An arginine projects from a helix of the target, a DsrE/DsrF-like family protein from Picrophilus torridus, offering a positive charge beside a largely nonpolar stretch of helices and strands. The binder is a 79-residue minibinder with three helices.

Target sequence: MDRLLIIIVSGDKERAMLGMNFAMHTTIDTKLVLFGPSENLVTEDDDARNMASKLIENGIITTACINYVKDKPAESKLREMRIVLEPVGKIISDYIKDGYVPVTF

Starting binder: GVSYEQYDSGAFMSEEDILEILSPFNFDSAESFLEFLLENAEENLERFRRDGEDFRVIIEVLEQQIRQIRRLLREVRSQ

All structures and outcomes here are computed, with each effect taken from a model's assessment of the interface and none confirmed by experiment. Each candidate is compared with the template, the best design so far. Target residues are labelled as such, and all others belong to the binder.

What follows from D17->P in helix 1 and Q65->L in helix 3?

Prediction: The candidate is inferior by the score and cannot be placed reliably on the target. D17 has no steady contact, but proline may disturb its helix. Leucine cannot reproduce the hydrogen bonds from Q65 to target T104. Either change could be responsible.

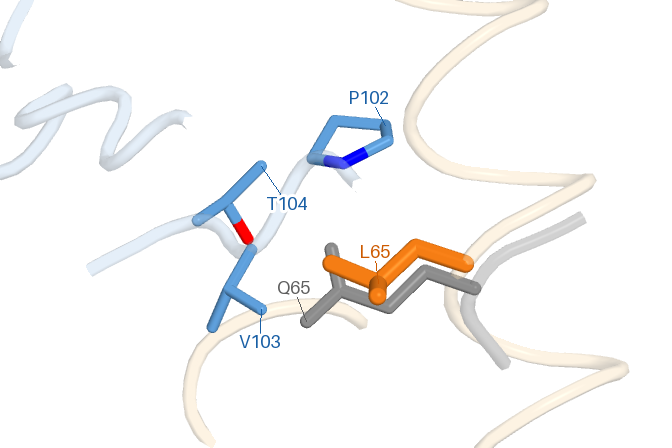
Q65->L laid onto the template's pose near target P102, V103 and T104, with the old side chain gray, the new one orange and target residues blue. Here and below, any dashes link polar atoms that lie close in one sampled model; a bond that most other predictions lack is treated as absent in the text.

How does the binder fare with D17->M, N40->K and V57->L, one in each helix?

Prediction: Weaker binding is expected, and the pose is uncertain. N40 hydrogen-bonds to that arginine, target R15, and to the target T104 backbone, so lysine plausibly brings like charges together. Leucine also adds bulk where V57 meets target G89.

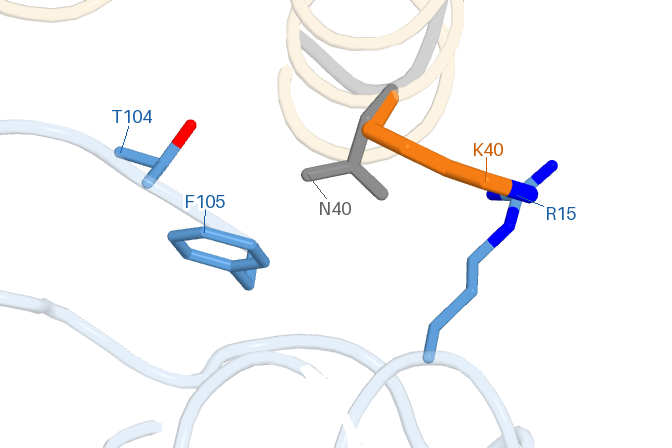
N40->K, overlaid on the template's pose, with target R15, T104 and F105.

What about E43->W in helix 2, with L62->Y and Q65->L in helix 3?

Prediction: The set is deleterious in the model, which finds no dependable pose. Tryptophan forfeits the salt bridge from E43 to target R15. Beside target T104, tyrosine may crowd the space L62 fills, and the polar group of Q65 is gone.

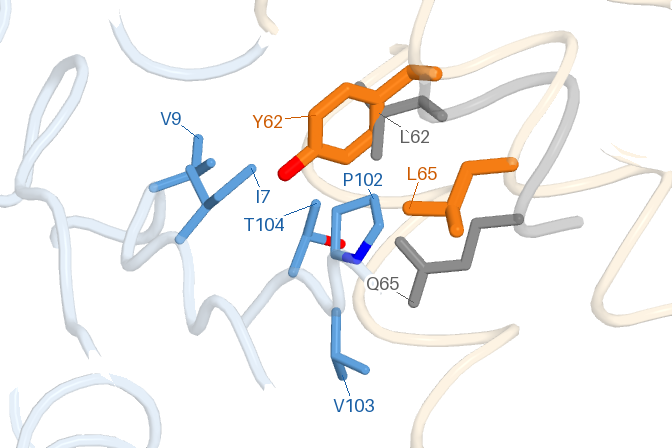
L62->Y and Q65->L on the template's pose, near target I7, V9 and T104.

Suppose E20->I in helix 1 joins N44->Q and F48->L in helix 2?

Prediction: This candidate is predicted to bind more weakly, with no clear placement. In the template, E20 lies against target I28, N44 against target V9, and F48 against target V9 and F35. Losing that ring may loosen the packing, though no change is isolated.

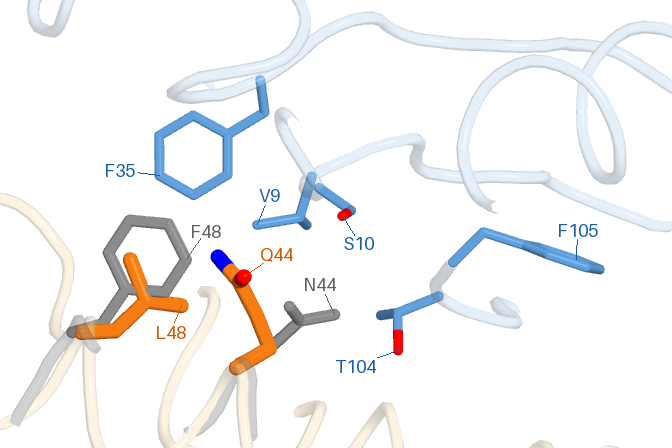
N44->Q and F48->L on the template's pose, beside target V9, F35 and T104.

What comes of E5->F in the opening loop, I21->T in helix 1 and L37->A in helix 2?

Prediction: The score is inferior and the pose unresolved. Threonine offers less nonpolar surface to target L4 and F22, which I21 covers. E5 has no lasting contact and L37 only grazes the target, so any effect from those two may be indirect.

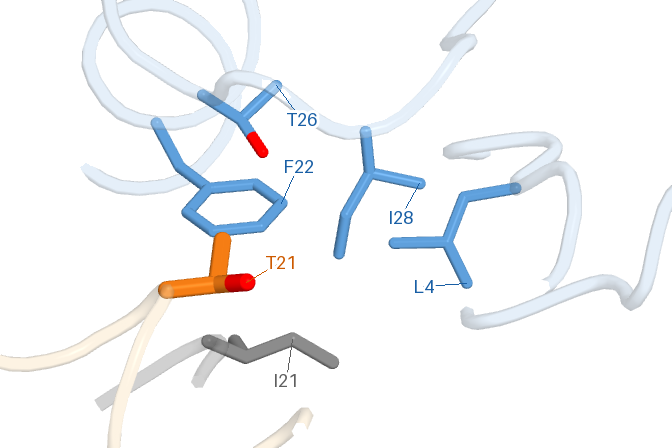
I21->T, overlaid on the template's pose, with target L4, F22, T26 and I28.

How do the nonpolar replacements Q6->F and N44->L compare?

Prediction: Together they are predicted to be deleterious, leaving the docking in doubt. Q6, in the opening loop, just brushes target I96. N44 rests on target V9 near polar groups of target T104, with which leucine could not hydrogen-bond.

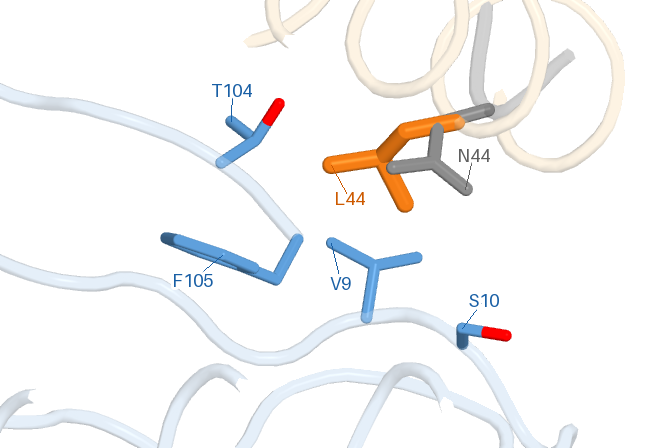
N44->L on the template's pose, near target V9, S10, T104 and F105.

What does A41->N do by itself in helix 2?

Prediction: The candidate is predicted to bind more tightly and becomes the template. Alanine scarcely reaches target T104, whereas the asparagine amide hydrogen-bonds to it. The pose shifts: N44 also bonds to target T104 and R47 meets target F35, while N40 releases the target T104 backbone and F105. The gain belongs to this change, but may arise from the whole rearrangement.

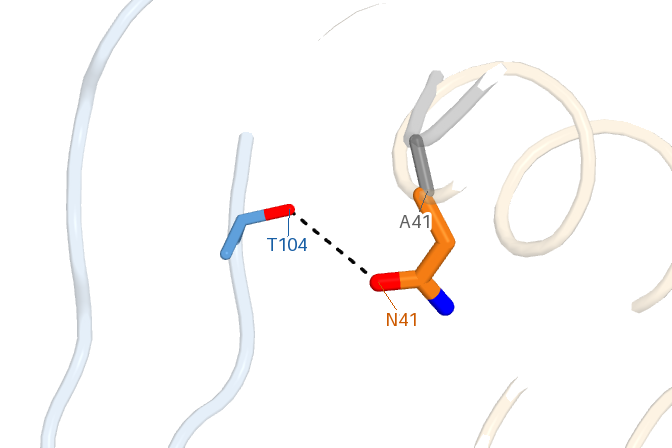
A41->N beside target T104.

What is the effect of I21->P, E43->D and, in the loop before helix 3, F55->Y?

Prediction: Much weaker binding is expected, with no trustworthy pose. Proline may bend helix 1 where I21 contacts target M1 and F22, and the shorter aspartate may struggle to reach target R15. Tyrosine keeps the ring that lies on target F35, V88 and G89.

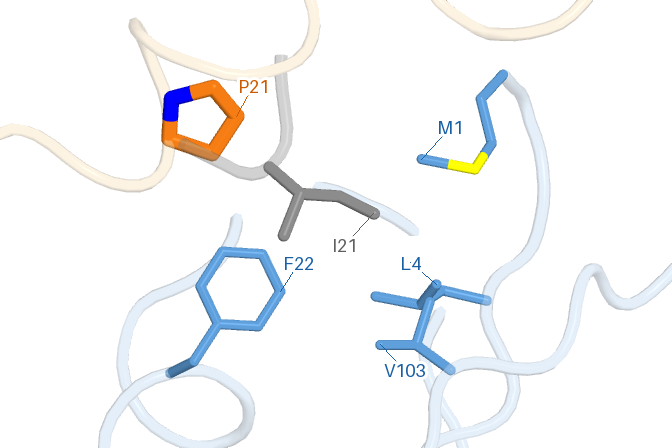
I21->P on the template's pose, near target M1, L4, F22 and V103.

What happens with the smaller side chains of F55->L and I58->T?

Prediction: The pair is neutral in the model and is not kept. L55 retains target F35 and G89 but loses V88. In helix 3, T58 retains target I92 and I96 but loses I7 and P102. This nonpolar patch seems to tolerate some trimming.

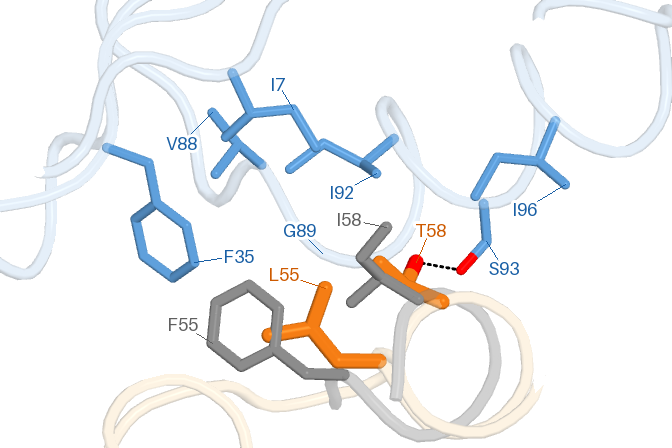
F55->L and I58->T among target I7, F35, V88, G89, I92 and I96.

How does F12->H in the opening loop combine with F48->Y?

Prediction: The result is far inferior by the score, and its placement is unreliable. F12 makes only glancing contact with target V101, while F48 sits against target I7 and F35. Both replacements add polarity to a ring, but their effects cannot be separated here.

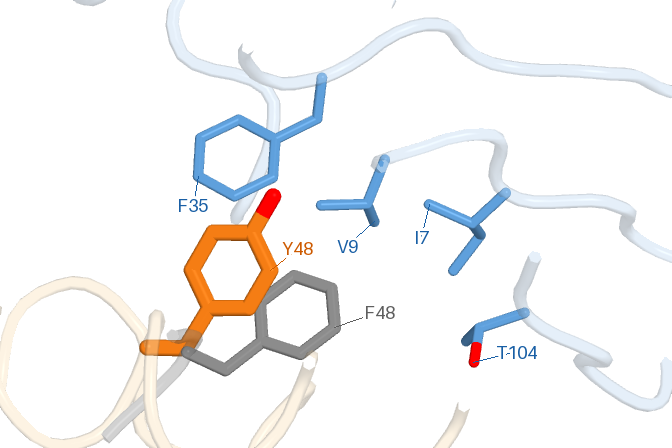
F48->Y, overlaid on the template's pose, with target I7, V9, F35 and T104.

What do I21->S, F36->L and N40->K produce?

Prediction: A strongly deleterious effect is predicted, without a convincing pose. Serine gives up nonpolar bulk against target F22, and leucine removes the ring lying on target R15, L18 and F105. Lysine again puts a positive charge beside target R15.

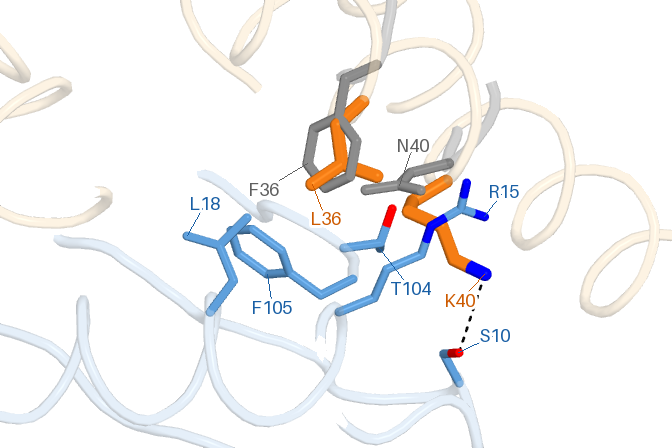
F36->L and N40->K with target R15, L18, T104 and F105.

Where do E20->A and N41->D lead?

Prediction: The candidate is predicted to bind much more weakly, and its pose is doubtful. Alanine shortens the side chain resting on target I28. Aspartate replaces the amide bonded to target T104 with a charge, which may be costly to bury.

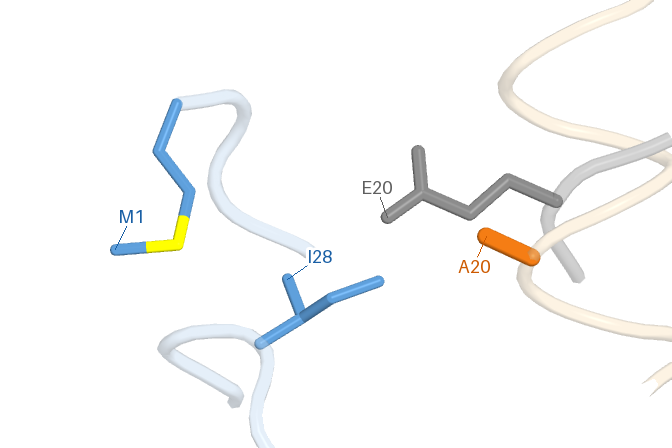
E20->A near target M1 and I28.

Consider G10->D in the opening loop, R47->Y in helix 2 and F55->Y: what results?

Prediction: The combination is beneficial in the model and is carried forward. Y47 lies on target V9 and P37, where arginine met target F35 and P37, and a ring plausibly suits that nonpolar surface. Y55 keeps the phenylalanine's contacts, and D10 has no steady partner. N40 regains its bond to the target T104 backbone. No single change can claim the gain, but F55->Y is evidently acceptable in this company.

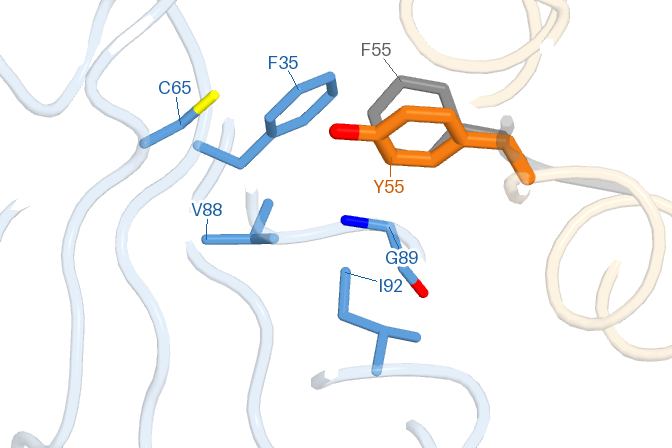
F55->Y with target F35, C65, V88, G89 and I92.

What does L37->G do alone in helix 2?

Prediction: Far weaker binding is expected. L37 only skims target V103, glycine makes no steady contact, and I58 loses target I96. These small losses do not explain the size of the drop. Glycine may destabilize the helix or remove support from the binder's core.

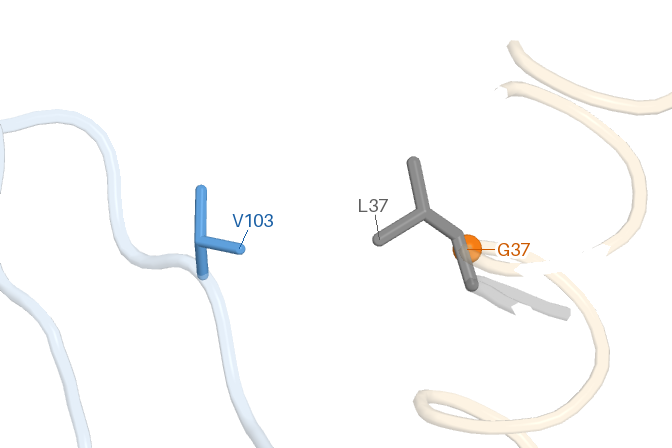
L37->G near target V103.

How does helix 1 respond to P24->V and F25->L?

Prediction: The candidate is superior by the score and takes over as template. V24 still meets target F22, and L25 keeps target L18 and F22 while losing F105. E20 gains a hydrogen bond to target T27, and I21 leaves target M1. Removing proline may let the helix settle better, although the changes are not tested separately.

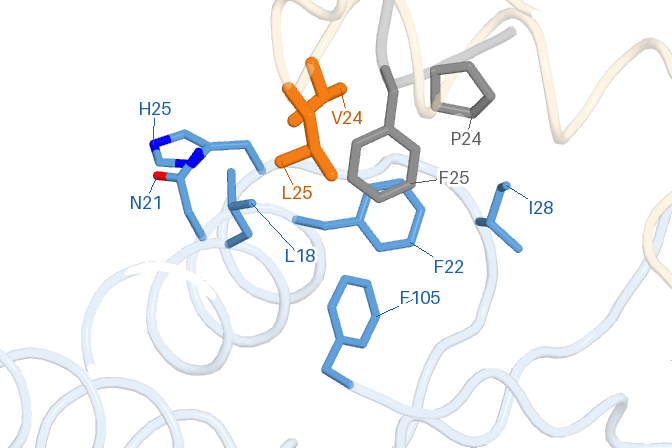
P24->V and F25->L beside target L18, F22, H25 and F105.

What follows from D8->E in the opening loop and N40->S?

Prediction: The effect is predicted to be neutral, so the template stays. Position 8 has no steady contact either way. Serine still hydrogen-bonds to target R15 but misses target T104 and F105, and N41 loses its bond to target T104. E39 replaces E43 in the salt bridge to target R15, perhaps compensating.

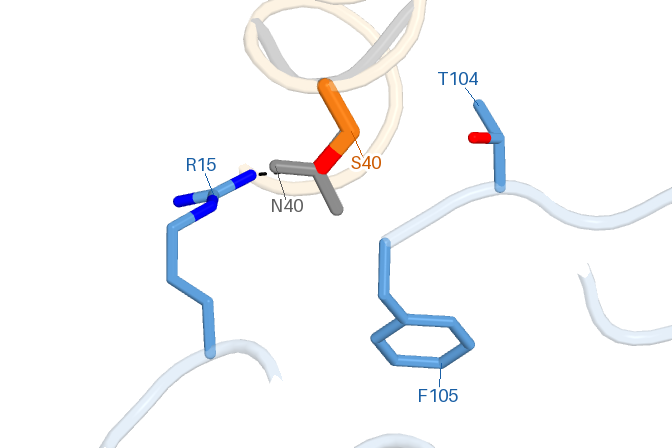
N40->S with target R15, T104 and F105.

What about E20->K, N40->A and N44->H together?

Prediction: The score is inferior. Lysine loses the hydrogen bonds from E20 to target T26 and T27, and alanine loses those from N40 to target R15 and T104. H44 still bonds to target T104, though no longer to the target F105 backbone. The thinner polar network is a likely cause.

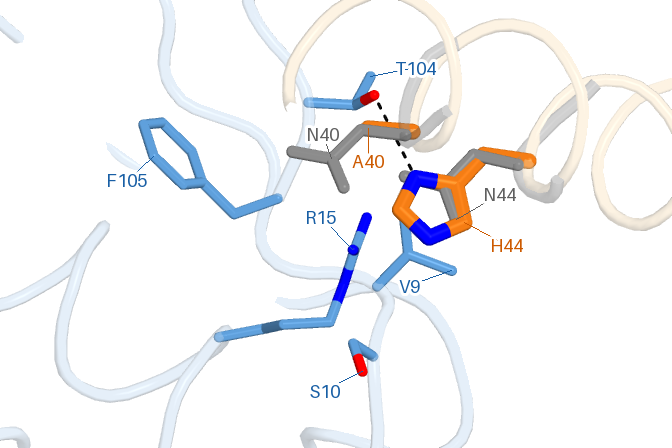
N40->A and N44->H near target V9, R15, T104 and F105.

How do the loop changes D10->N and S14->H fare alongside V24->I?

Prediction: Tighter binding is predicted, and all three enter the template. Serine already bonds to target D2, but H14 adds packing and a backbone hydrogen bond there. The larger I24 extends from target F22 to H25 and T26, while N10 remains peripheral. These broader contacts may outweigh the lost bond from N41 to target T104.

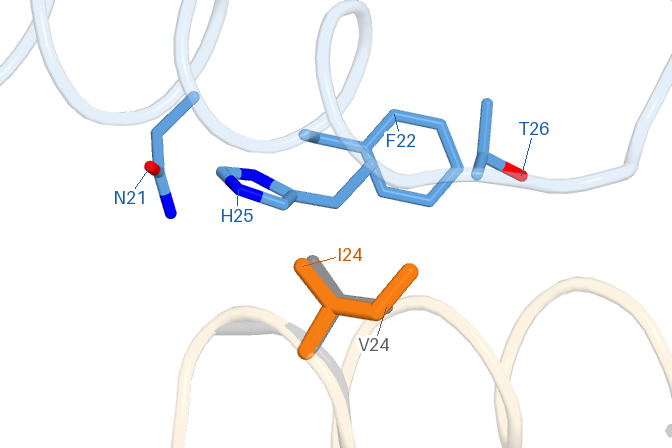
V24->I against target N21, F22, H25 and T26.

What results from F48->Y with V61->L in helix 3?

Prediction: The pair is computed to be neutral and is not adopted. The pose shifts, and Y48 bonds to the target V9 backbone while leaving target I7. L61 keeps target P102 and trades target I96 for T104. H14 and N40 each lose a backbone hydrogen bond, so gains and losses may cancel. Tyrosine at 48 can therefore be accommodated in this setting.

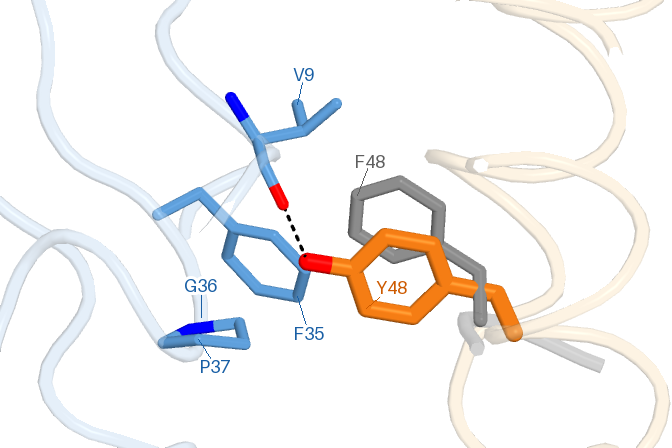
F48->Y with target V9, F35, G36 and P37, the old binder laid onto the new pose.

The best design overall carries G10->N, S14->H, P24->I, F25->L, A41->N, R47->Y and F55->Y relative to the start. It is predicted to bind much more tightly, with a confidently modelled interface.

Final binder: GVSYEQYDSNAFMHEEDILEILSILNFDSAESFLEFLLENNEENLEYFRRDGEDYRVIIEVLEQQIRQIRRLLREVRSQ

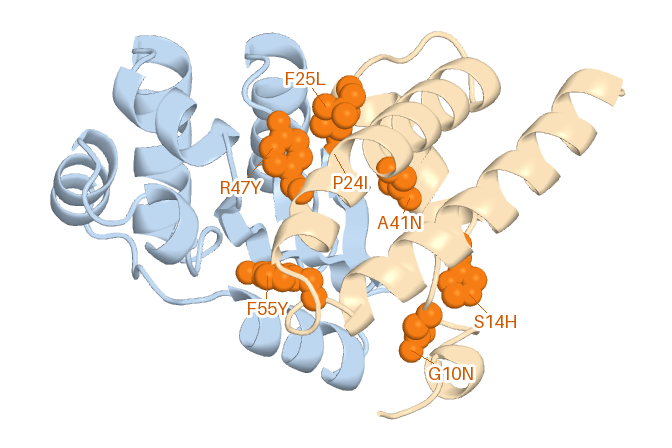
The final complex, with the target pale blue, the binder pale orange and side chains that differ from the start as orange spheres.

The predictions favor nonpolar coverage of this target, joined to well-placed polar groups. Aliphatic side chains at binder positions 21, 24 and 25 cover target F22 and its neighbours. Rings at 36, 47, 48 and 55 span target L18, F105, V9, P37 and F35. V57, I58 and V61 meet the patch around target I96 and P102, with some tolerance for size changes at 55, 58 and 61.

Among polar groups, the predictions favor a neutral hydrogen-bonding residue at 40 and a nearby glutamate for target R15. They also favor amides at 44 and 65 for the strand from target P102 to F105, glutamate at 20 for target T26 and T27, and histidine at 14 for target D2. Asparagine at 41 helps when introduced, although its own hydrogen bond does not persist.

The clearest thing to avoid is glycine at 37. Lysine at 40, leucine at 65, small polar residues or proline at 21, and replacements for E20 are also suspect, though each appears only alongside other changes.